Student: The target is the bacterial crossover junction endodeoxyribonuclease RuvC: MLGIDPGTIVTGFGFVDEEDNHLFYINSGTINLSQKSDIGIRFQQIYNEVEKLIQSFKPNAVIMEKGFYSKNVQTVIKLAQVNGIIMLASVNAAIPVLEYTPLEVKLAVVGYGAAKKEQVQHMVSHILRMDKPISSHHEADALGVAICHLHRKVKYKK

The starting minibinder is: GKREQVLEIIEQRKAGKLTNDEAYEKGMEVVSKDDKELVEFVKEQSEKQPDPELSNNLYFLYWELSQ

The two are predicted to dock like this:
């Protein structure tokens, strides 16, 4: 599973696999875009990087966080555009896309809807039995959305 | 006992009588950081839950009490 935390400057990604109801960390990182680039070039870069990730790891699904709230309307619009680009890259690679709200992710990962970013990051590391520290909350959020889907997929099988 | 109170919180959460947040908050009221055996009992309960969301909820309670 490929989890993505969309961002206009920093986009987090995380790969999580499942075997026998156990979740495994595979890889994670960030896509970092220059604020000096035109927005269209940044969108092209996001598309190309997501395409590379899909081709390299061949995930069964792309899982994204949705439902952004901000006082800045332009930020909300840009994040929705980034989500559309990631969705397009996934569909063009014949990979299904699923979305979860930040609240859904927090409830699945931490079990507490008011969890802070550091608490989410700790629980992600715990669930995945990670030996390395998570270097970015963007990575943690991306891994978290993948965990959310995989935990809810297991619950539906029962 | 307090172990029975922890088990009751878990059963109410399973029955849908408590939300995740309510179960966490009740757990924080029942379990003292100073009661190391009860804190460890919460961790043991988290390991027994087949529902990963409930298991994570209990592990998070344990971790918060252990700091």
């Amino acid at each position: 599973m490929l989890g993505i935390d969309p961002g206009t400057i920093v986009t987090g990604f995380g790969f999580v696999d499942e075997e026998d109801n156990h979740l495994f960390y595979i890889n994670s990182g960030t896509i970092n875009l220059s604020q000096k680039s035109d927005i269209g070039i940044r969108f092209q870069q996001i598309y190309n990087e997501v395409e590379k990730l899909i081709q390299s790891f061949k995930p069964n699904a792309v899982i994204m966080e949705k439902g952004f709230y901000s006082k800045n309307v332009q930020t909300v619009i840009k994040l929705a555009q980034v989500n559309g680009i990631i969705m397009l890259a996934s569909v063009n690679a014949a990979i299904p896309v699923l979305e979860y709200t930040p609240l859904e992710v927090k409830l699945a990962v931490v079990g507490y809807g008011a969890a802070k970013k550091e608490q989410v990051q700790h629980m992600v590391s715990h669930i995945l039995r990670m030996d390395k520290p998570i270097s970015s909350h963007h990575e943690a959020d991306a891994l978290g959305v993948a965990i959310c889907h995989l935990h809810r997929k297991v619950k539906y099988k029962k | 006992g307090k172990r029975e109170q922890v088990l009751e919180i878990i059963e109410q959460r399973k029955a849908g009588k408590l939300t995740n947040d309510e179960a966490y908050e009740k757990g924080m009221e029942v379990v003292s950081k100073d009661d190391k055996e009860l804190v460890e009992f919460v961790k043991e309960q988290s390991e027994k839950q087949p529902d990963p969301e409930l298991s994570n909820n209990l592990y998070f309670l344990y971790w918060e009490l252990s700091q």

Tutor: All structures and binding effects here are computed, and none are measured.

Student: What does D21V+W63R do to the binder?

Tutor: It is a far poorer predicted binder, with no reliable pose. In the parent, meaning the best design so far, Asp21 packs against target Tyr112 and hydrogen-bonds to the Gly113 backbone, while Trp63 rests on target His122. Valine cannot make that side-chain bond and arginine lacks the rings, so either could be responsible.

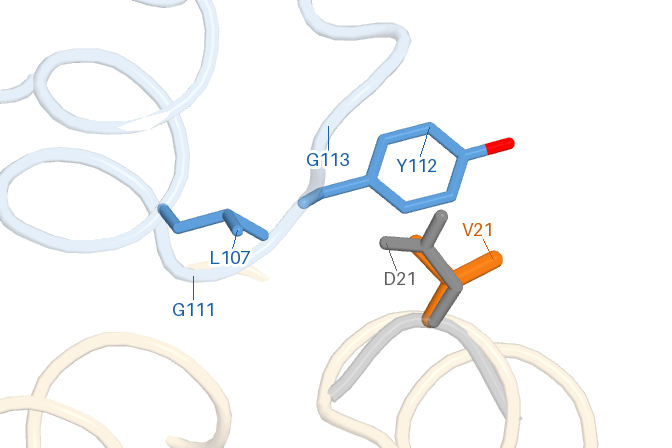
D21V overlaid on the parent's pose near target Tyr112 and Gly113, with the old side chain gray, the new one orange and target residues blue. Dashes in these pictures mark polar contacts in a single prediction; the description keeps to bonds found in a majority of the models.

Student: And N57D+E64G?

Tutor: It ranks worse, and its pose is uncertain. Asn57 hydrogen-bonds to the target's Gly111 backbone, and aspartate lacks its donor group. Glu64 only grazes target Gln119, but glycine could loosen the binder's fourth helix.

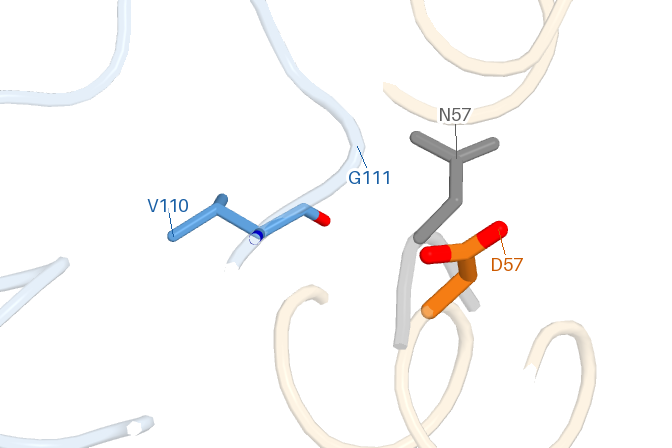
N57D beside target Val110 and Gly111.

Student: What about W63Q alone?

Tutor: Computed binding goes down sharply, leaving no dependable pose. This isolates position 63, and suggests that glutamine cannot substitute for tryptophan's broad ring against target His122.

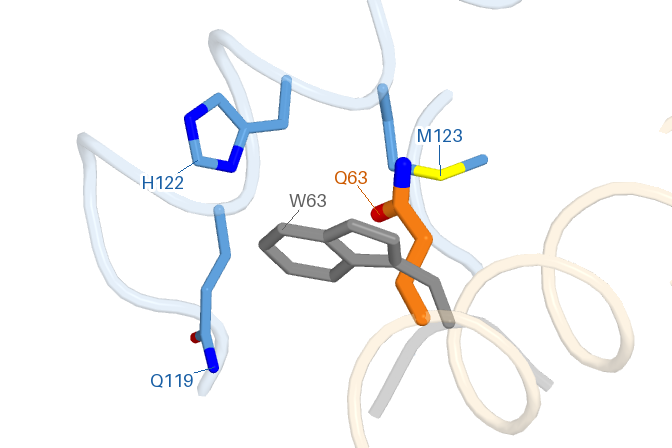
W63Q with target Gln119, His122 and Met123.

Student: How does Y24R+Y59K fare?

Tutor: This mutant ranks far worse and cannot be placed confidently. Tyr24 packs against target Tyr112, and Tyr59 against target Met123 and His126. Both rings give way to flexible, charged chains, so their costs cannot be separated.

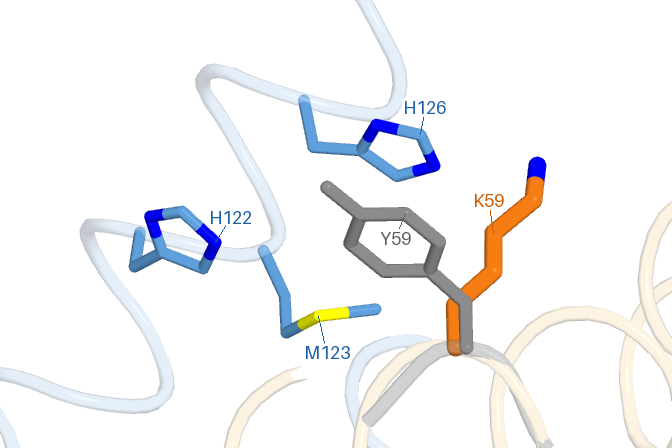
Y59K overlaid on the parent's pose near target Met123 and His126.

Student: And Y24F+E64R?

Tutor: The pair is predicted to be neutral, so the parent stays. Phe24 still lies against target Tyr112, suggesting the hydroxyl is dispensable. Arg64 just brushes target Gln119, as glutamate does, and Trp63 picks up packing there.

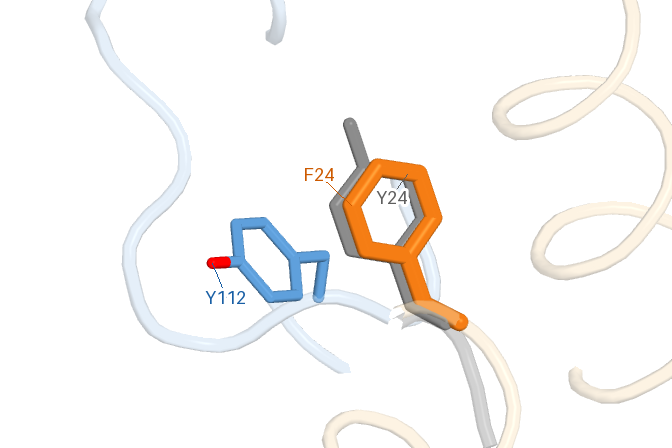
Y24F beside target Tyr112.

Student: What happens with E53D+F60Y?

Tutor: It is predicted to be strongly deleterious, with no trustworthy pose. Glu53 packs against target Leu107 and Ala108, which aspartate may not reach. Phe60 sits among target Val110, Tyr112, Gln119 and Met123, a largely nonpolar patch where an added hydroxyl may fit badly.

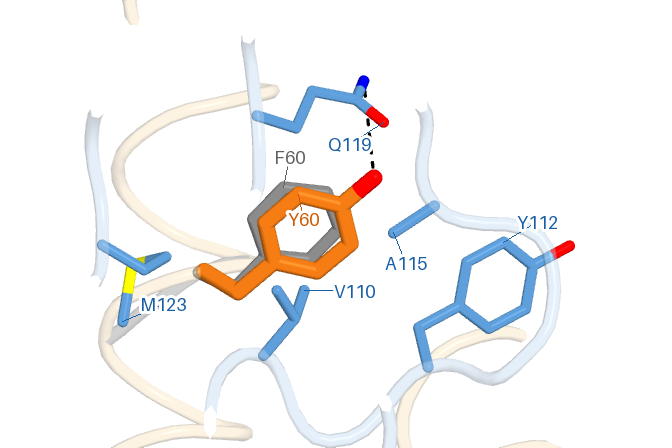
F60Y among target Val110, Tyr112, Gln119 and Met123.

Student: And Y59R+E64T?

Tutor: Computed binding falls steeply, and the pose is unresolved. Position 64 tolerates arginine, so suspicion falls on losing Tyr59's packing against target Met123 and His126, although threonine at 64 could also weaken the helix.

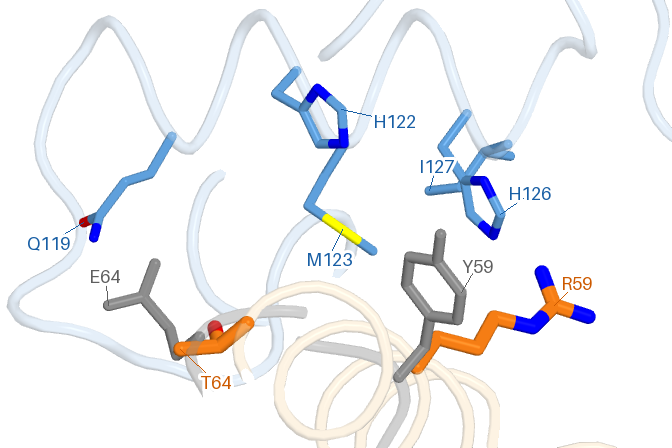
Y59R+E64T near target Gln119, Met123 and His126.

Student: What does D51E+P52N do?

Tutor: It ranks better and becomes the parent. Asp51, in a binder loop, has no steady contact; the longer Glu51 packs against and hydrogen-bonds to target His22 and forms a salt bridge with target Arg129. Asn52 gives up most of proline's contact with target His151.

Elsewhere, binder Asn20 gains a hydrogen bond to the target's Leu107 backbone, and Asn56 gains one to His151 while losing Val109 and Met123. Glutamate's reach is a plausible cause, but removing proline may help too.

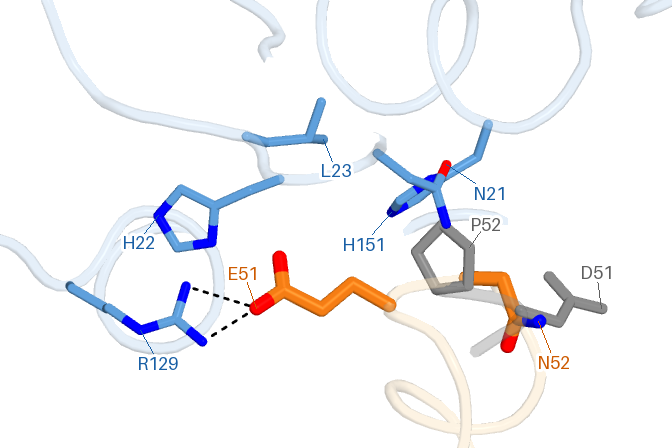
D51E+P52N near target His22, Arg129 and His151, with the old binder overlaid on the new pose.

Student: And E51D+Y59R on that parent?

Tutor: It ranks far worse, without a credible pose. Shortening Glu51 probably forfeits the salt bridge to target Arg129, while arginine again removes the ring at 59. Both may contribute.

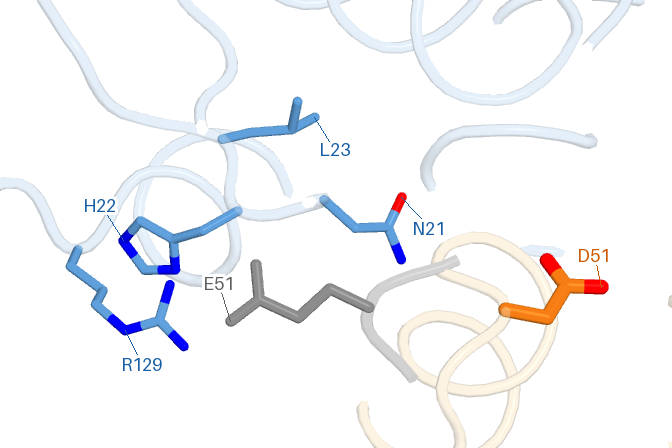
E51D overlaid on the parent's pose near target His22 and Arg129.

Student: What about N56Y+N57D?

Tutor: That is a poorer predicted binder. Tyr56 packs against target His126, Ile127 and His151, but loses asparagine's hydrogen bonds to His151 and the Ala108 backbone. Asp57 loses the bond to target Gly111. Tyr59 gains one to target His122, but this and the extra packing apparently cannot compensate.

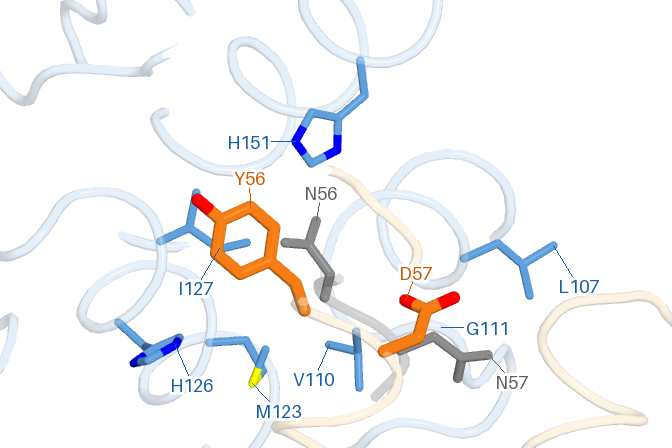
N56Y+N57D with target Gly111, His126, Ile127 and His151.

Student: And Y59S+E64R?

Tutor: The combination is predicted to be deleterious. Little Ser59 hardly reaches target Met123 and His126, and Arg64 drops the hydrogen bond that Glu64 makes to target Gln119 in this parent. Since Arg64 was tolerated earlier, serine is the likelier cause.

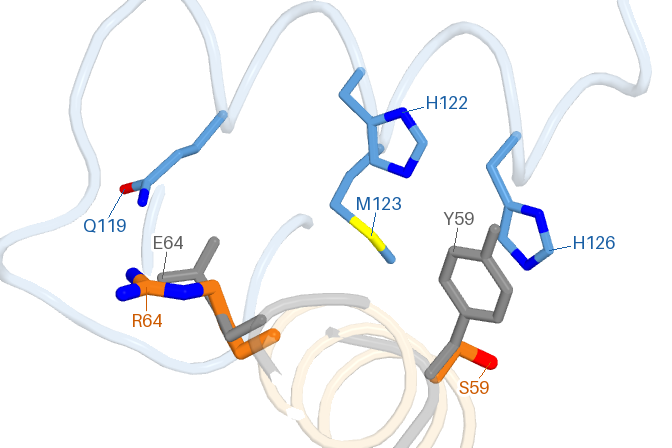
Y59S+E64R near target Gln119, Met123 and His126.

Student: How does E51F+Y59F do?

Tutor: Computed binding goes down a long way. Phe51 still packs against target His22, but loses the hydrogen bond to it and the Arg129 salt bridge. Phe59 keeps tyrosine's packing partners, so the visible loss is at 51, though that does not clear 59.

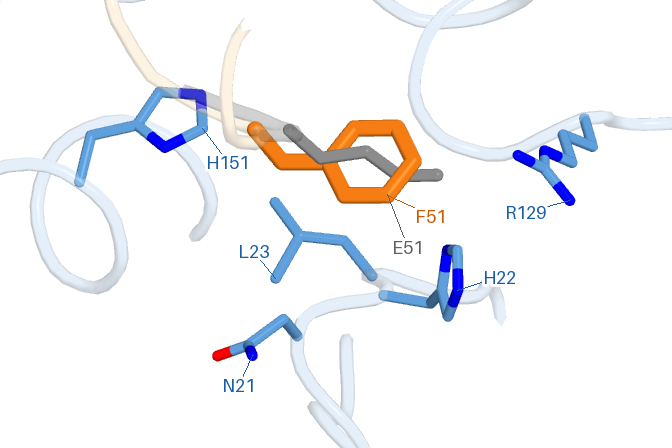
E51F near target His22 and Arg129.

Student: And P50S+Y59F?

Tutor: It ranks far worse, with no convincing pose. Pro50 has no steady target contact, and phenylalanine can pack like Tyr59, so contacts do not explain this. Proline may brace the loop carrying Glu51, or the tyrosine hydroxyl may matter.

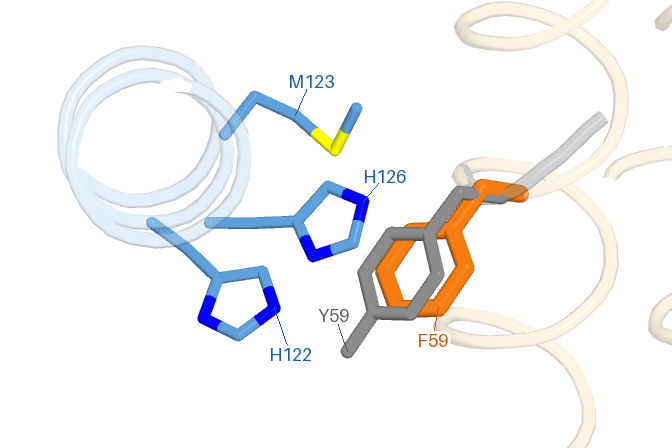
Y59F with target His122, Met123 and His126.

Student: What about N20V alone?

Tutor: It is predicted to be beneficial and is carried forward. Val20 trades asparagine's hydrogen bond to the target's Leu107 backbone for packing against that leucine, and keeps the Gly111 contact. A small nonpolar group seems to suit this spot. Meanwhile, binder Asn57 shifts its hydrogen bonding from Gly111 to the Leu107 and Val110 backbone, and Phe60 loses target Tyr112.

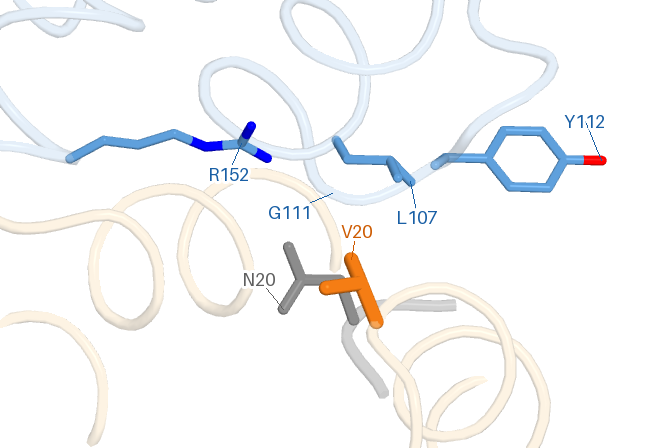
N20V beside target Leu107 and Gly111.

Student: And N57Q+E64H?

Tutor: This is a far better predicted binder and the new parent. Gln57 hydrogen-bonds to the target's Gly111 backbone instead of Leu107 and Val110, and Phe60 regains target Tyr112. His64 loses the bond to target Gln119 and scarcely touches it. The longer amide may let the helix sit better, but neither replacement is isolated.

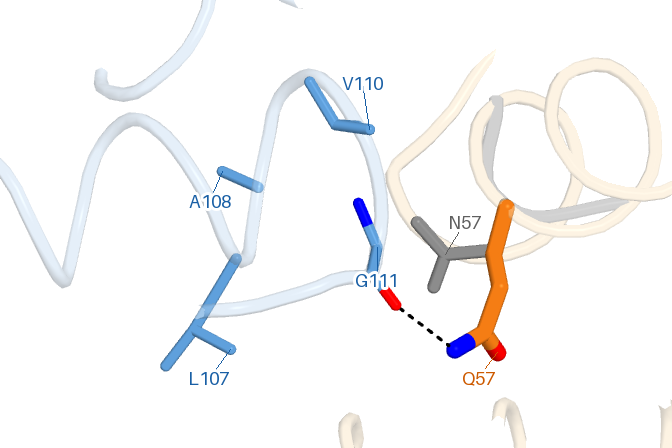
N57Q near target Leu107, Val110 and Gly111.

Student: What does E25L do?

Tutor: Computed binding is essentially unchanged, so the parent keeps glutamate. Glu25 has no steady contact, and leucine merely skims target Tyr112, probably too lightly to matter.

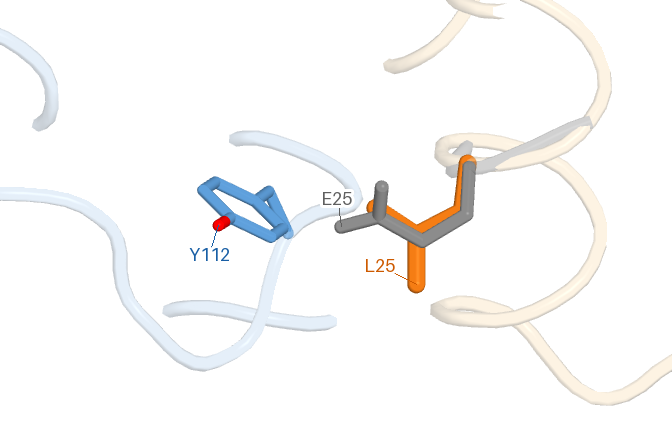
E25L near target Tyr112.

Student: And Y59T+W63F?

Tutor: It ranks worse and is not kept. Thr59 still packs against target Met123 and His126, though with a smaller side chain. Phe63 contacts those two and target His122, but cannot make the hydrogen bond that Trp63 now forms with His122. That bond, or sheer ring area, may be what is missed.

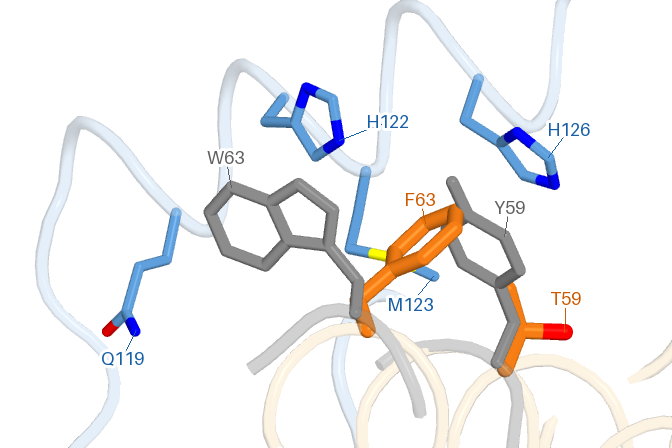
Y59T+W63F with target His122, Met123 and His126.

Student: Which design is best overall?

Tutor: The one carrying N20V+D51E+P52N+N57Q+E64H, which ranks far better than the start and has a confidently predicted interface: GKREQVLEIIEQRKAGKLTVDEAYEKGMEVVSKDDKELVEFVKEQSEKQPENELSNQLYFLYWHLSQ

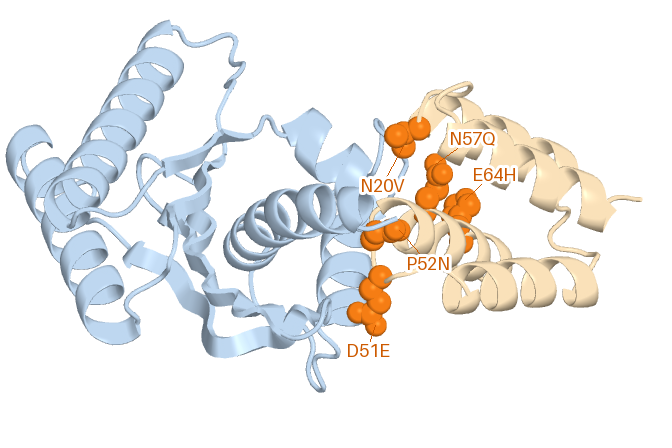
The final complex, with the target pale blue, the binder pale orange and side chains that differ from the start as orange spheres.

Student: So what does this target want from a binder?

Tutor: The predictions favor an aromatic face on the fourth helix: Tyr59 against target Met123 and His126, Phe60 among Val110, Tyr112, Gln119 and Met123, and Trp63 on His122. Evidence is most direct for Trp63, since 59 and 60 change only alongside other positions.

Next to these, they favor neutral amides, with Asn56 bonding to target Ala108 and His151, and Gln57 to Gly111. Long acids suit 51 and 53, which in the final model pair with target Arg129 and Arg152. On the second helix, they favor Val20 against target Leu107, Asp21 bonding to Gly113, and an aromatic ring at 24 against Tyr112.

Positions 25 and 64 look more permissive. The predictions argue against shortening those acids, putting aspartate at 57, or trading the aromatic rings for small, polar or charged side chains. Even adding or removing a hydroxyl at 59 or 60 deserves caution.